Substitutions in a nanobody against a bacterial dinitrogenase iron-molybdenum cofactor biosynthesis domain-containing protein

The nanobody covers a surface of this bacterial protein made up of the N-terminus, neighbouring loops, part of a strand and a helix near the end of the domain. The complexes are models, and every binding outcome is a prediction drawn from them.

Target sequence: MNPLIAVTSQNRKTVTSHAGLCRKFWLYPIENGMPGERRLVELAKDESFRATPGGLPAALTGITAFISQGMGQGMLMRLQRMGVQGWITAEADPDAAVQAFLRGEASAQPEEHGPEQDHDHEDEDED

Starting nanobody: QVQLQESGGGLVQAGGSLRLSCAASRSIDSLGIVNWYRQPPGMQRELVATILNGVVTLYADSVKGRFTISRDRARNTVYLQMNSLKPEDTGVYYCNAYQYSPVRLSADEYWGQGTQVTVSS

The two are predicted to dock like this:
Amino acid sequence: MNPLIAVTSQNRKTVTSHAGLCRKFWLYPIENGMPGERRLVELAKDESFRATPGGLPAALTGITAFISQGMGQGMLMRLQRMGVQGWITAEADPDAAVQAFLRGEASAQPEEHGPEQDHDHEDEDED
Amino acid sequence: QVQLQESGGGLVQAGGSLRLSCAASRSIDSLGIVNWYRQPPGMQRELVATILNGVVTLYADSVKGRFTISRDRARNTVYLQMNSLKPEDTGVYYCNAYQYSPVRLSADEYWGQGTQVTVSS
Repeated sequence: MNPLIAVTSQNRKTVTSHAGLCRKFWLYPIENGMPGERRLVELAKDESFRATPGGLPAALTGITAFISQGMGQGMLMRLQRMGVQGWITAEADPDAAVQAFLRGEASAQPEEHGPEQDHDHEDEDED
Repeated sequence: QVQLQESGGGLVQAGGSLRLSCAASRSIDSLGIVNWYRQPPGMQRELVATILNGVVTLYADSVKGRFTISRDRARNTVYLQMNSLKPEDTGVYYCNAYQYSPVRLSADEYWGQGTQVTVSS
């Protein structure tokens, strides 16, 4: 039973700024308190988060944490329902993000519905 | 170095509850991974629960839904709340933690001395 951490990295070099559109991830197994050898996984085109509503894409099976530079409350709640902890990093480097997480650094705040999203009705239908 | 001290064990009736504590001699924030293990009588030590960065929780199948691991930064302590206890939960419970050092690319491992949990029918 070892933690497995996914880090969004669409360009394979930096942490992705919006988790929901990402299809490439670095997976880091945590072994004896240390990050192990990371591996790149890519979601199939029909395996995206949008294409797998209510679930976790198959390529991410077994992850326990999900790190990105940004994700909304909906993604966090989805991850929580799957037993996966979302964590929002300020780090641009995937290795540094995992290291910050392992050091016990706190998550940044999720994207929320802002004041311009106070509307509970269809205000774009002004007719 | 970090010293870990378990407390809260004891004798409890089946169906009862106990809360174990693992107090750390240094800030618990620096212990990125904290585990609870148990050693049942005559058996090998087994992993029961893990907490990573205070938020990622993992449980052995045998305790899922009954046990909850949590971290309390203010008290510098990791807890194991054990509900609906069964006789098979009997054993010595150990706290284990890793302190990751990115500079050394290593993790220091720490163990407590253990606390006995006995669940009677």

Numbering is sequential along each chain rather than by an antibody scheme. Target residues are marked as such; all others are the binder's. Each trial modifies the baseline, the best design so far.

Trial 1 combines S30Y, N53E, V56H and Y100K, and there is reason to expect much weaker binding. In the baseline, N53 hydrogen-bonds to the target backbone, V56 rests on target T64, Q85 and F101, and Y100 lies against target M34, P35, Q99 and L102. The variant has no reliable pose. Introducing charges at these contacts may be costly, but no substitution is isolated.

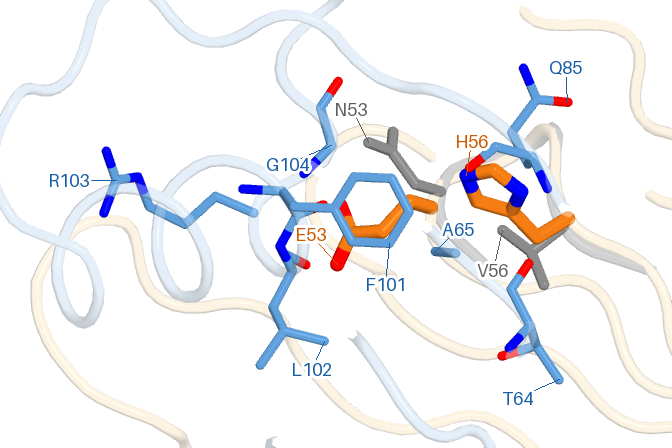
V56H and N53E laid onto the earlier pose near target T64, Q85 and F101, with old side chains gray, new ones orange and target residues blue. Dashes in these pictures mark polar contacts in a single prediction; a bond that most other predictions lack is treated as absent in the text.

Trial 2 makes N53I alone, and predicted binding is far looser. This CDR2 asparagine hydrogen-bonds to the backbone of target F101 and E105. Isoleucine's side chain cannot, which may explain why the model finds no settled pose.

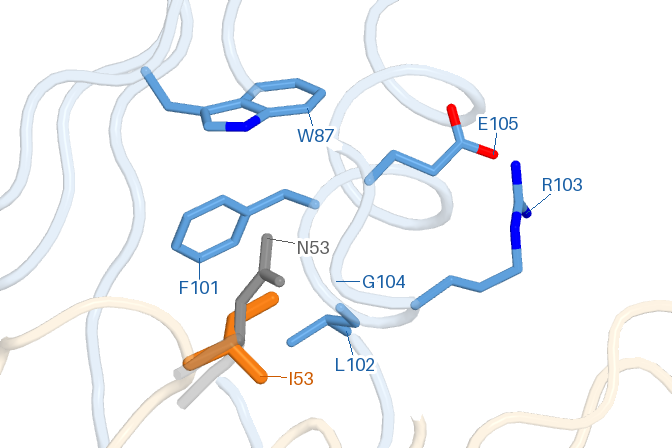
N53I beside target F101, G104 and E105.

In trial 3, once S106M is introduced, modelled binding is neither tighter nor weaker. Serine and methionine both merely graze target M34, so the longer CDR3 side chain finds nothing new to hold.

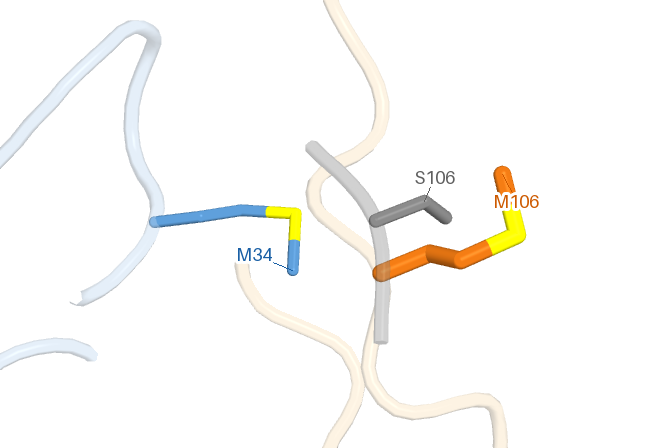
S106M beside target M34.

Trial 4 tests G32N, I33M, V56T and Y98N, and the computed verdict is about neutral. N32 adds hydrogen bonds to the backbone of target G33 and L102, and M33 reaches target P3. T56 hydrogen-bonds to target Q85 but leaves target F101, while N98 keeps the tyrosine's loop contacts and bonds to the backbone of target N32. Gains and losses may cancel, and none of the substitutions is kept.

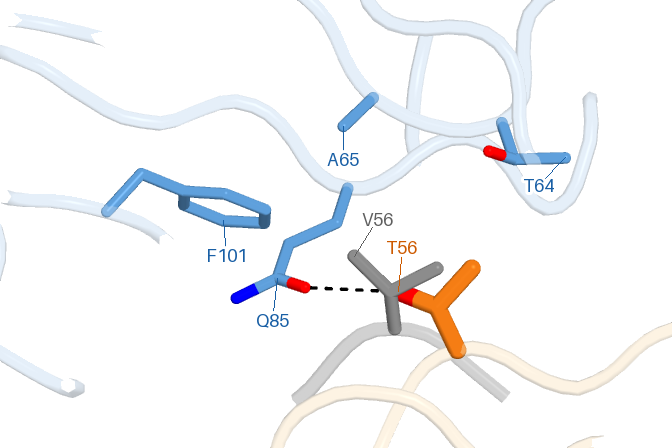
V56T near target T64, Q85 and F101.

Trial 5 makes V55G, which is expected to strengthen binding. The CDR2 valine leans on target Q85, whereas glycine hardly reaches it. Elsewhere, Y98 and Y100 gain hydrogen bonds to the backbone of target N32 and G33, respectively, while N53 lets go of target F101 and I33 of target G33. Glycine's flexibility may let the binder settle differently. V55G enters the baseline.

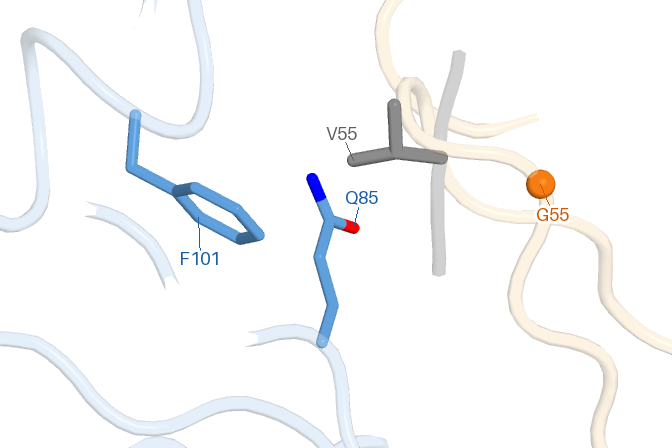
V55G near target Q85 and F101.

Trial 6, Y98H, likely binds far more loosely in the model. The CDR3 tyrosine lies on target N32 and G33 and bonds to the backbone there; with histidine, no dependable pose emerges. Asparagine was tolerated in trial 4, in a different background, so the explanation is probably not just size.

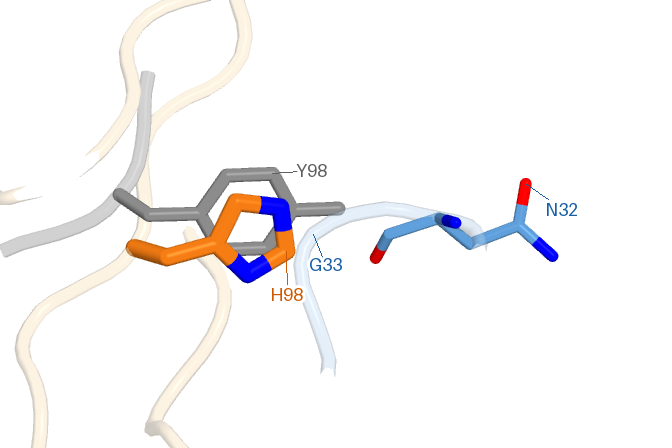
Y98H beside target N32 and G33.

With L52P, L58M, S101R and P102L in trial 7, the nanobody becomes a much weaker predicted binder, without a trustworthy pose. In the baseline, L52 and L58 both cover target P3, while S101 and P102 only brush target R103. Proline might distort CDR2, and arginine might repel target R103, but their effects cannot be separated.

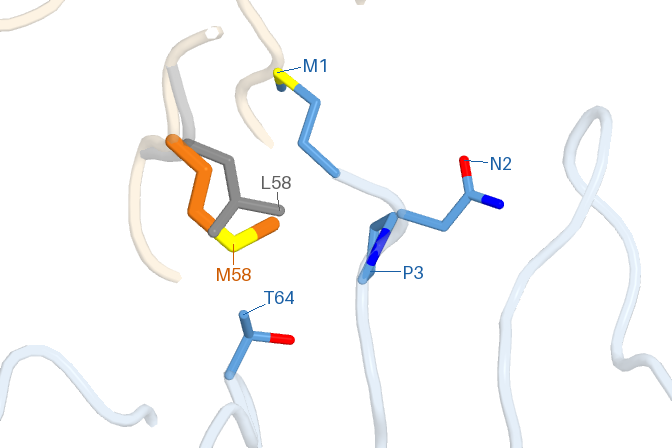
L58M laid onto the earlier pose near target M1, N2, P3 and T64.

Trial 8 tests L105W, and the prediction is a gain. Leucine at this CDR3 position contacts only target Q99. Tryptophan spreads across target Y28, P35, D95, V98 and Q99, and its backbone hydrogen-bonds to target Q99. V103 also gains a backbone bond to target Q99, and R104 forms a salt bridge with target D95. The broad ring seems to fill the space between loop and helix, steadying its neighbours. L105W is carried forward.

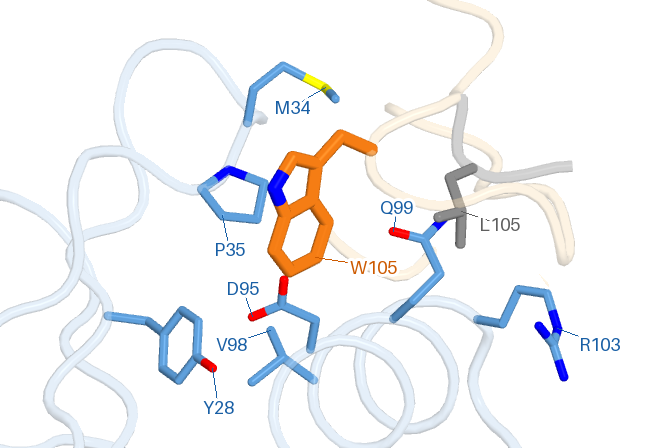
L105W among target Y28, P35, D95, V98 and Q99.

Trial 9 brings together D29G, G32L, N53G and P102K, and much weaker binding is expected. The first three positions lose their light contacts with the end of the target helix, and K102 only skims target R103, where proline rested. The backbone bonds from S101 and V103 to target Q99 also vanish. Removing an acid and adding a base near an arginine may contribute.

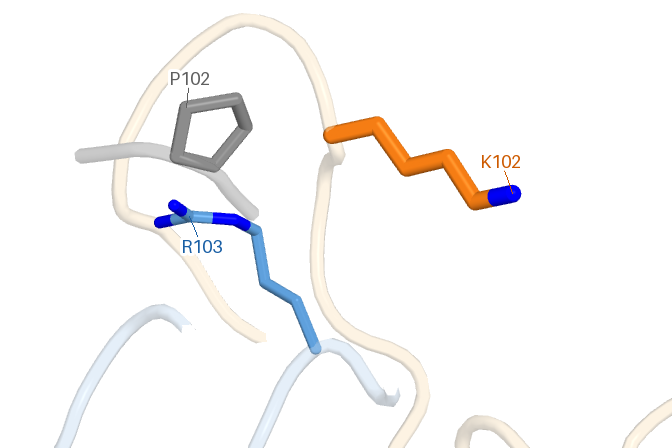
P102K near target R103, with the old binder laid onto the new pose.

Trial 10 makes G54E, and computed binding is far looser. Glycine's backbone hydrogen bond to target Q85 gives way to simple contact from the glutamate, although N53 regains its bond to target F101. Losing the bond to target Q85 is a plausible cost.

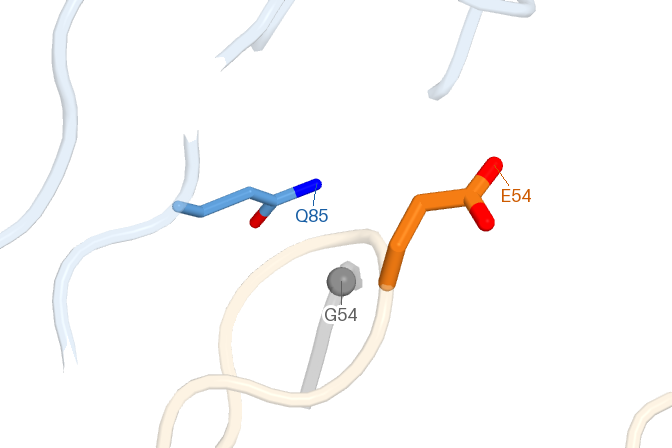
G54E beside target Q85.

Once Y59W is introduced in trial 11, the nanobody is predicted to bind more weakly. Either ring scarcely meets target M1, and L52 gains contact with target F101, so the contacts do not explain the loss.

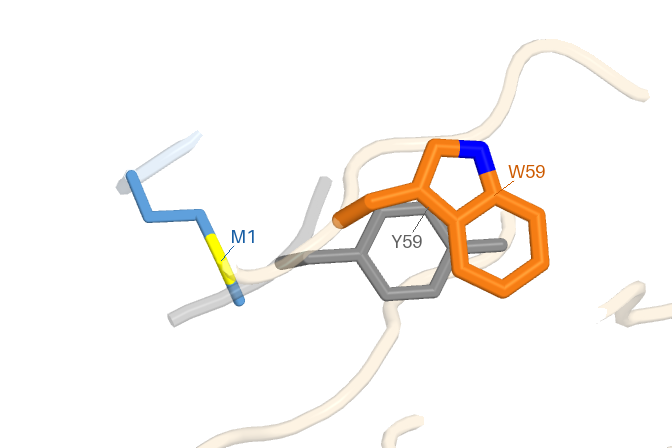
Y59W near target M1.

Trial 12 tests L52M, G54I, Y98L and Y100L, and the modelled result is a large loss with no convincing pose. Leucine side chains cannot replace the tyrosines' hydrogen bonds to the backbone of target N32 and G33. However, the changes at L52, on target P3, and G54, bonded to target Q85, could matter as much.

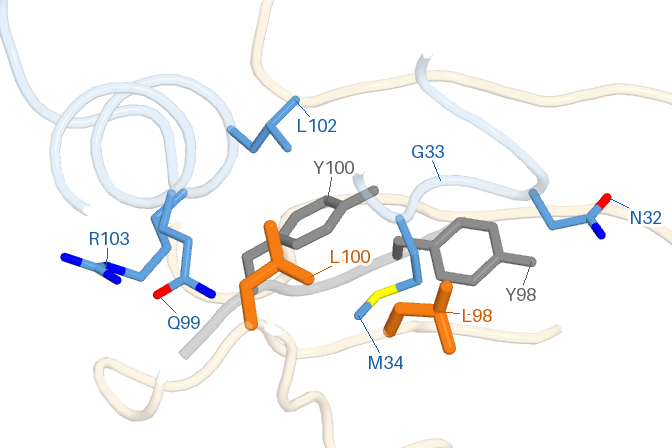
Y100L and Y98L near target N32, G33, L102 and R103.

Trial 13 combines D29N, Y100I, P102Y and W105H, and the expectation is much weaker binding. The pose changes: I100 sits on target T64, Y102 lies among target P3, I5, I30, F101 and L102, and H105 moves toward target N2 and P3. These new contacts apparently fail to replace those of the original tyrosine and tryptophan.

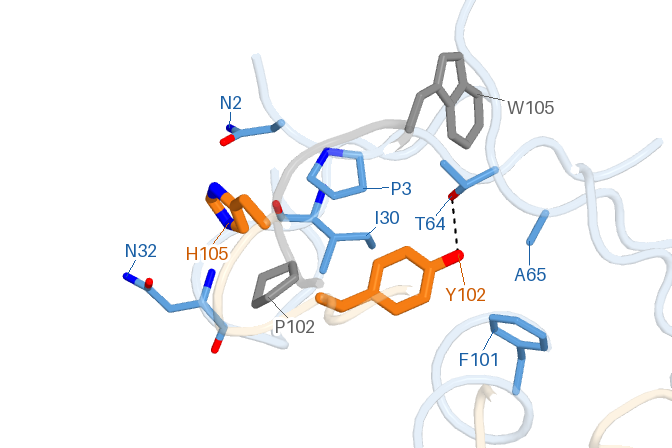
W105H and P102Y near target N2, P3, I30 and F101, with the old binder laid onto the new pose.

Trial 14, A107S, is predicted to bind more loosely than the baseline. Alanine lightly meets target M34, and serine lightly meets target G33 too. The added hydroxyl gains no hydrogen bond to the target, but such faint contacts leave the cause unclear.

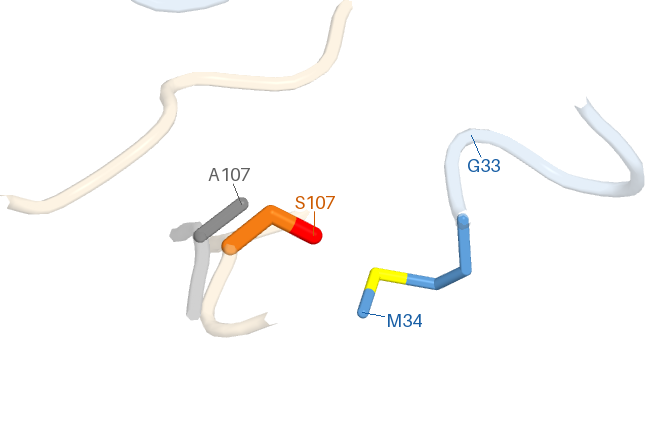
A107S near target G33 and M34.

With I33M, G54E, T57L and V103T in trial 15, modelled binding becomes tighter. M33 in CDR1 trades isoleucine's contact with target L102 for target P3 and I30, while L52 gains target F101 and L102. E54 keeps the backbone bond to target Q85 that it lost in trial 10, and N53 adds another hydrogen bond to that residue, so glutamate's effect seems to depend on context. Position 57 stays clear of the target, and T103 loses valine's backbone bond to target Q99. No single substitution can be credited, and all four join the baseline.

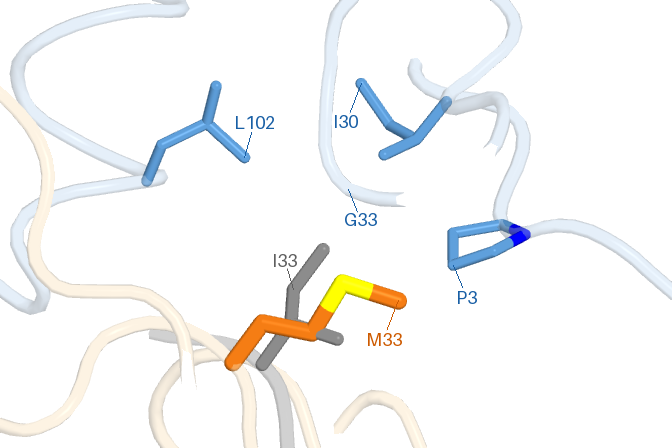
I33M near target P3, I30, G33 and L102.

Trial 16 tests G32L, and the computed verdict is a large loss. Glycine barely reaches the target helix, whereas leucine presses on target L102, R103 and G104, and V56 loses its contacts with target Q85 and F101. The greasy side chain may wedge the binder out of place, since polar asparagine was accommodated here in trial 4.

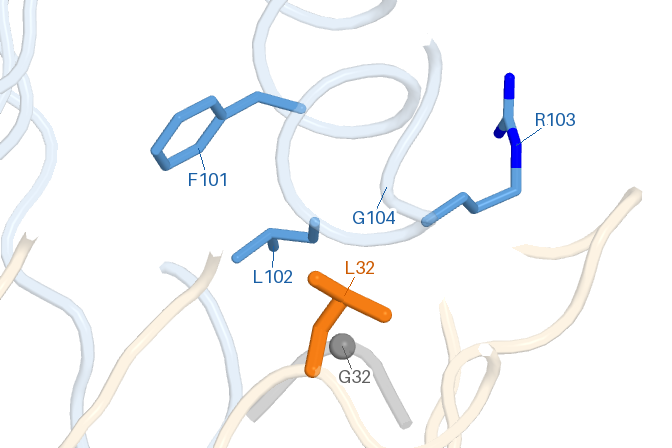
G32L beside target L102, R103 and G104.

The best design is that of trial 15, carrying I33M, G54E, V55G, T57L, V103T and L105W. It has a confidently modelled interface and is predicted to bind far better than the start.

Final nanobody: QVQLQESGGGLVQAGGSLRLSCAASRSIDSLGMVNWYRQPPGMQRELVATILNEGVLLYADSVKGRFTISRDRARNTVYLQMNSLKPEDTGVYYCNAYQYSPTRWSADEYWGQGTQVTVSS

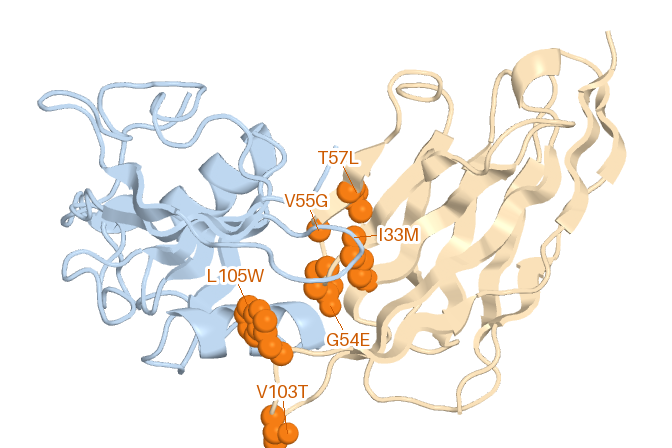
The final complex, with the target pale blue, the binder pale orange and side chains that differ from the start as orange spheres.

The predictions favor a large aromatic at binder position 105, between target P35 and the helix, and glycine at 55, where the CDR2 backbone bonds to target Q85. They favor keeping N53 for its hydrogen bonds, and Y98 and Y100 against the target loop at N32 and G33, although Y100 was only ever replaced alongside other residues. Nonpolar M33, L52, V56 and L58 together cover the patch around target P3 and F101. The predictions argue against leucine at 32, isoleucine at 53, histidine at 98, tryptophan at 59 and serine at 107, and support glutamate at 54 only with its companion substitutions.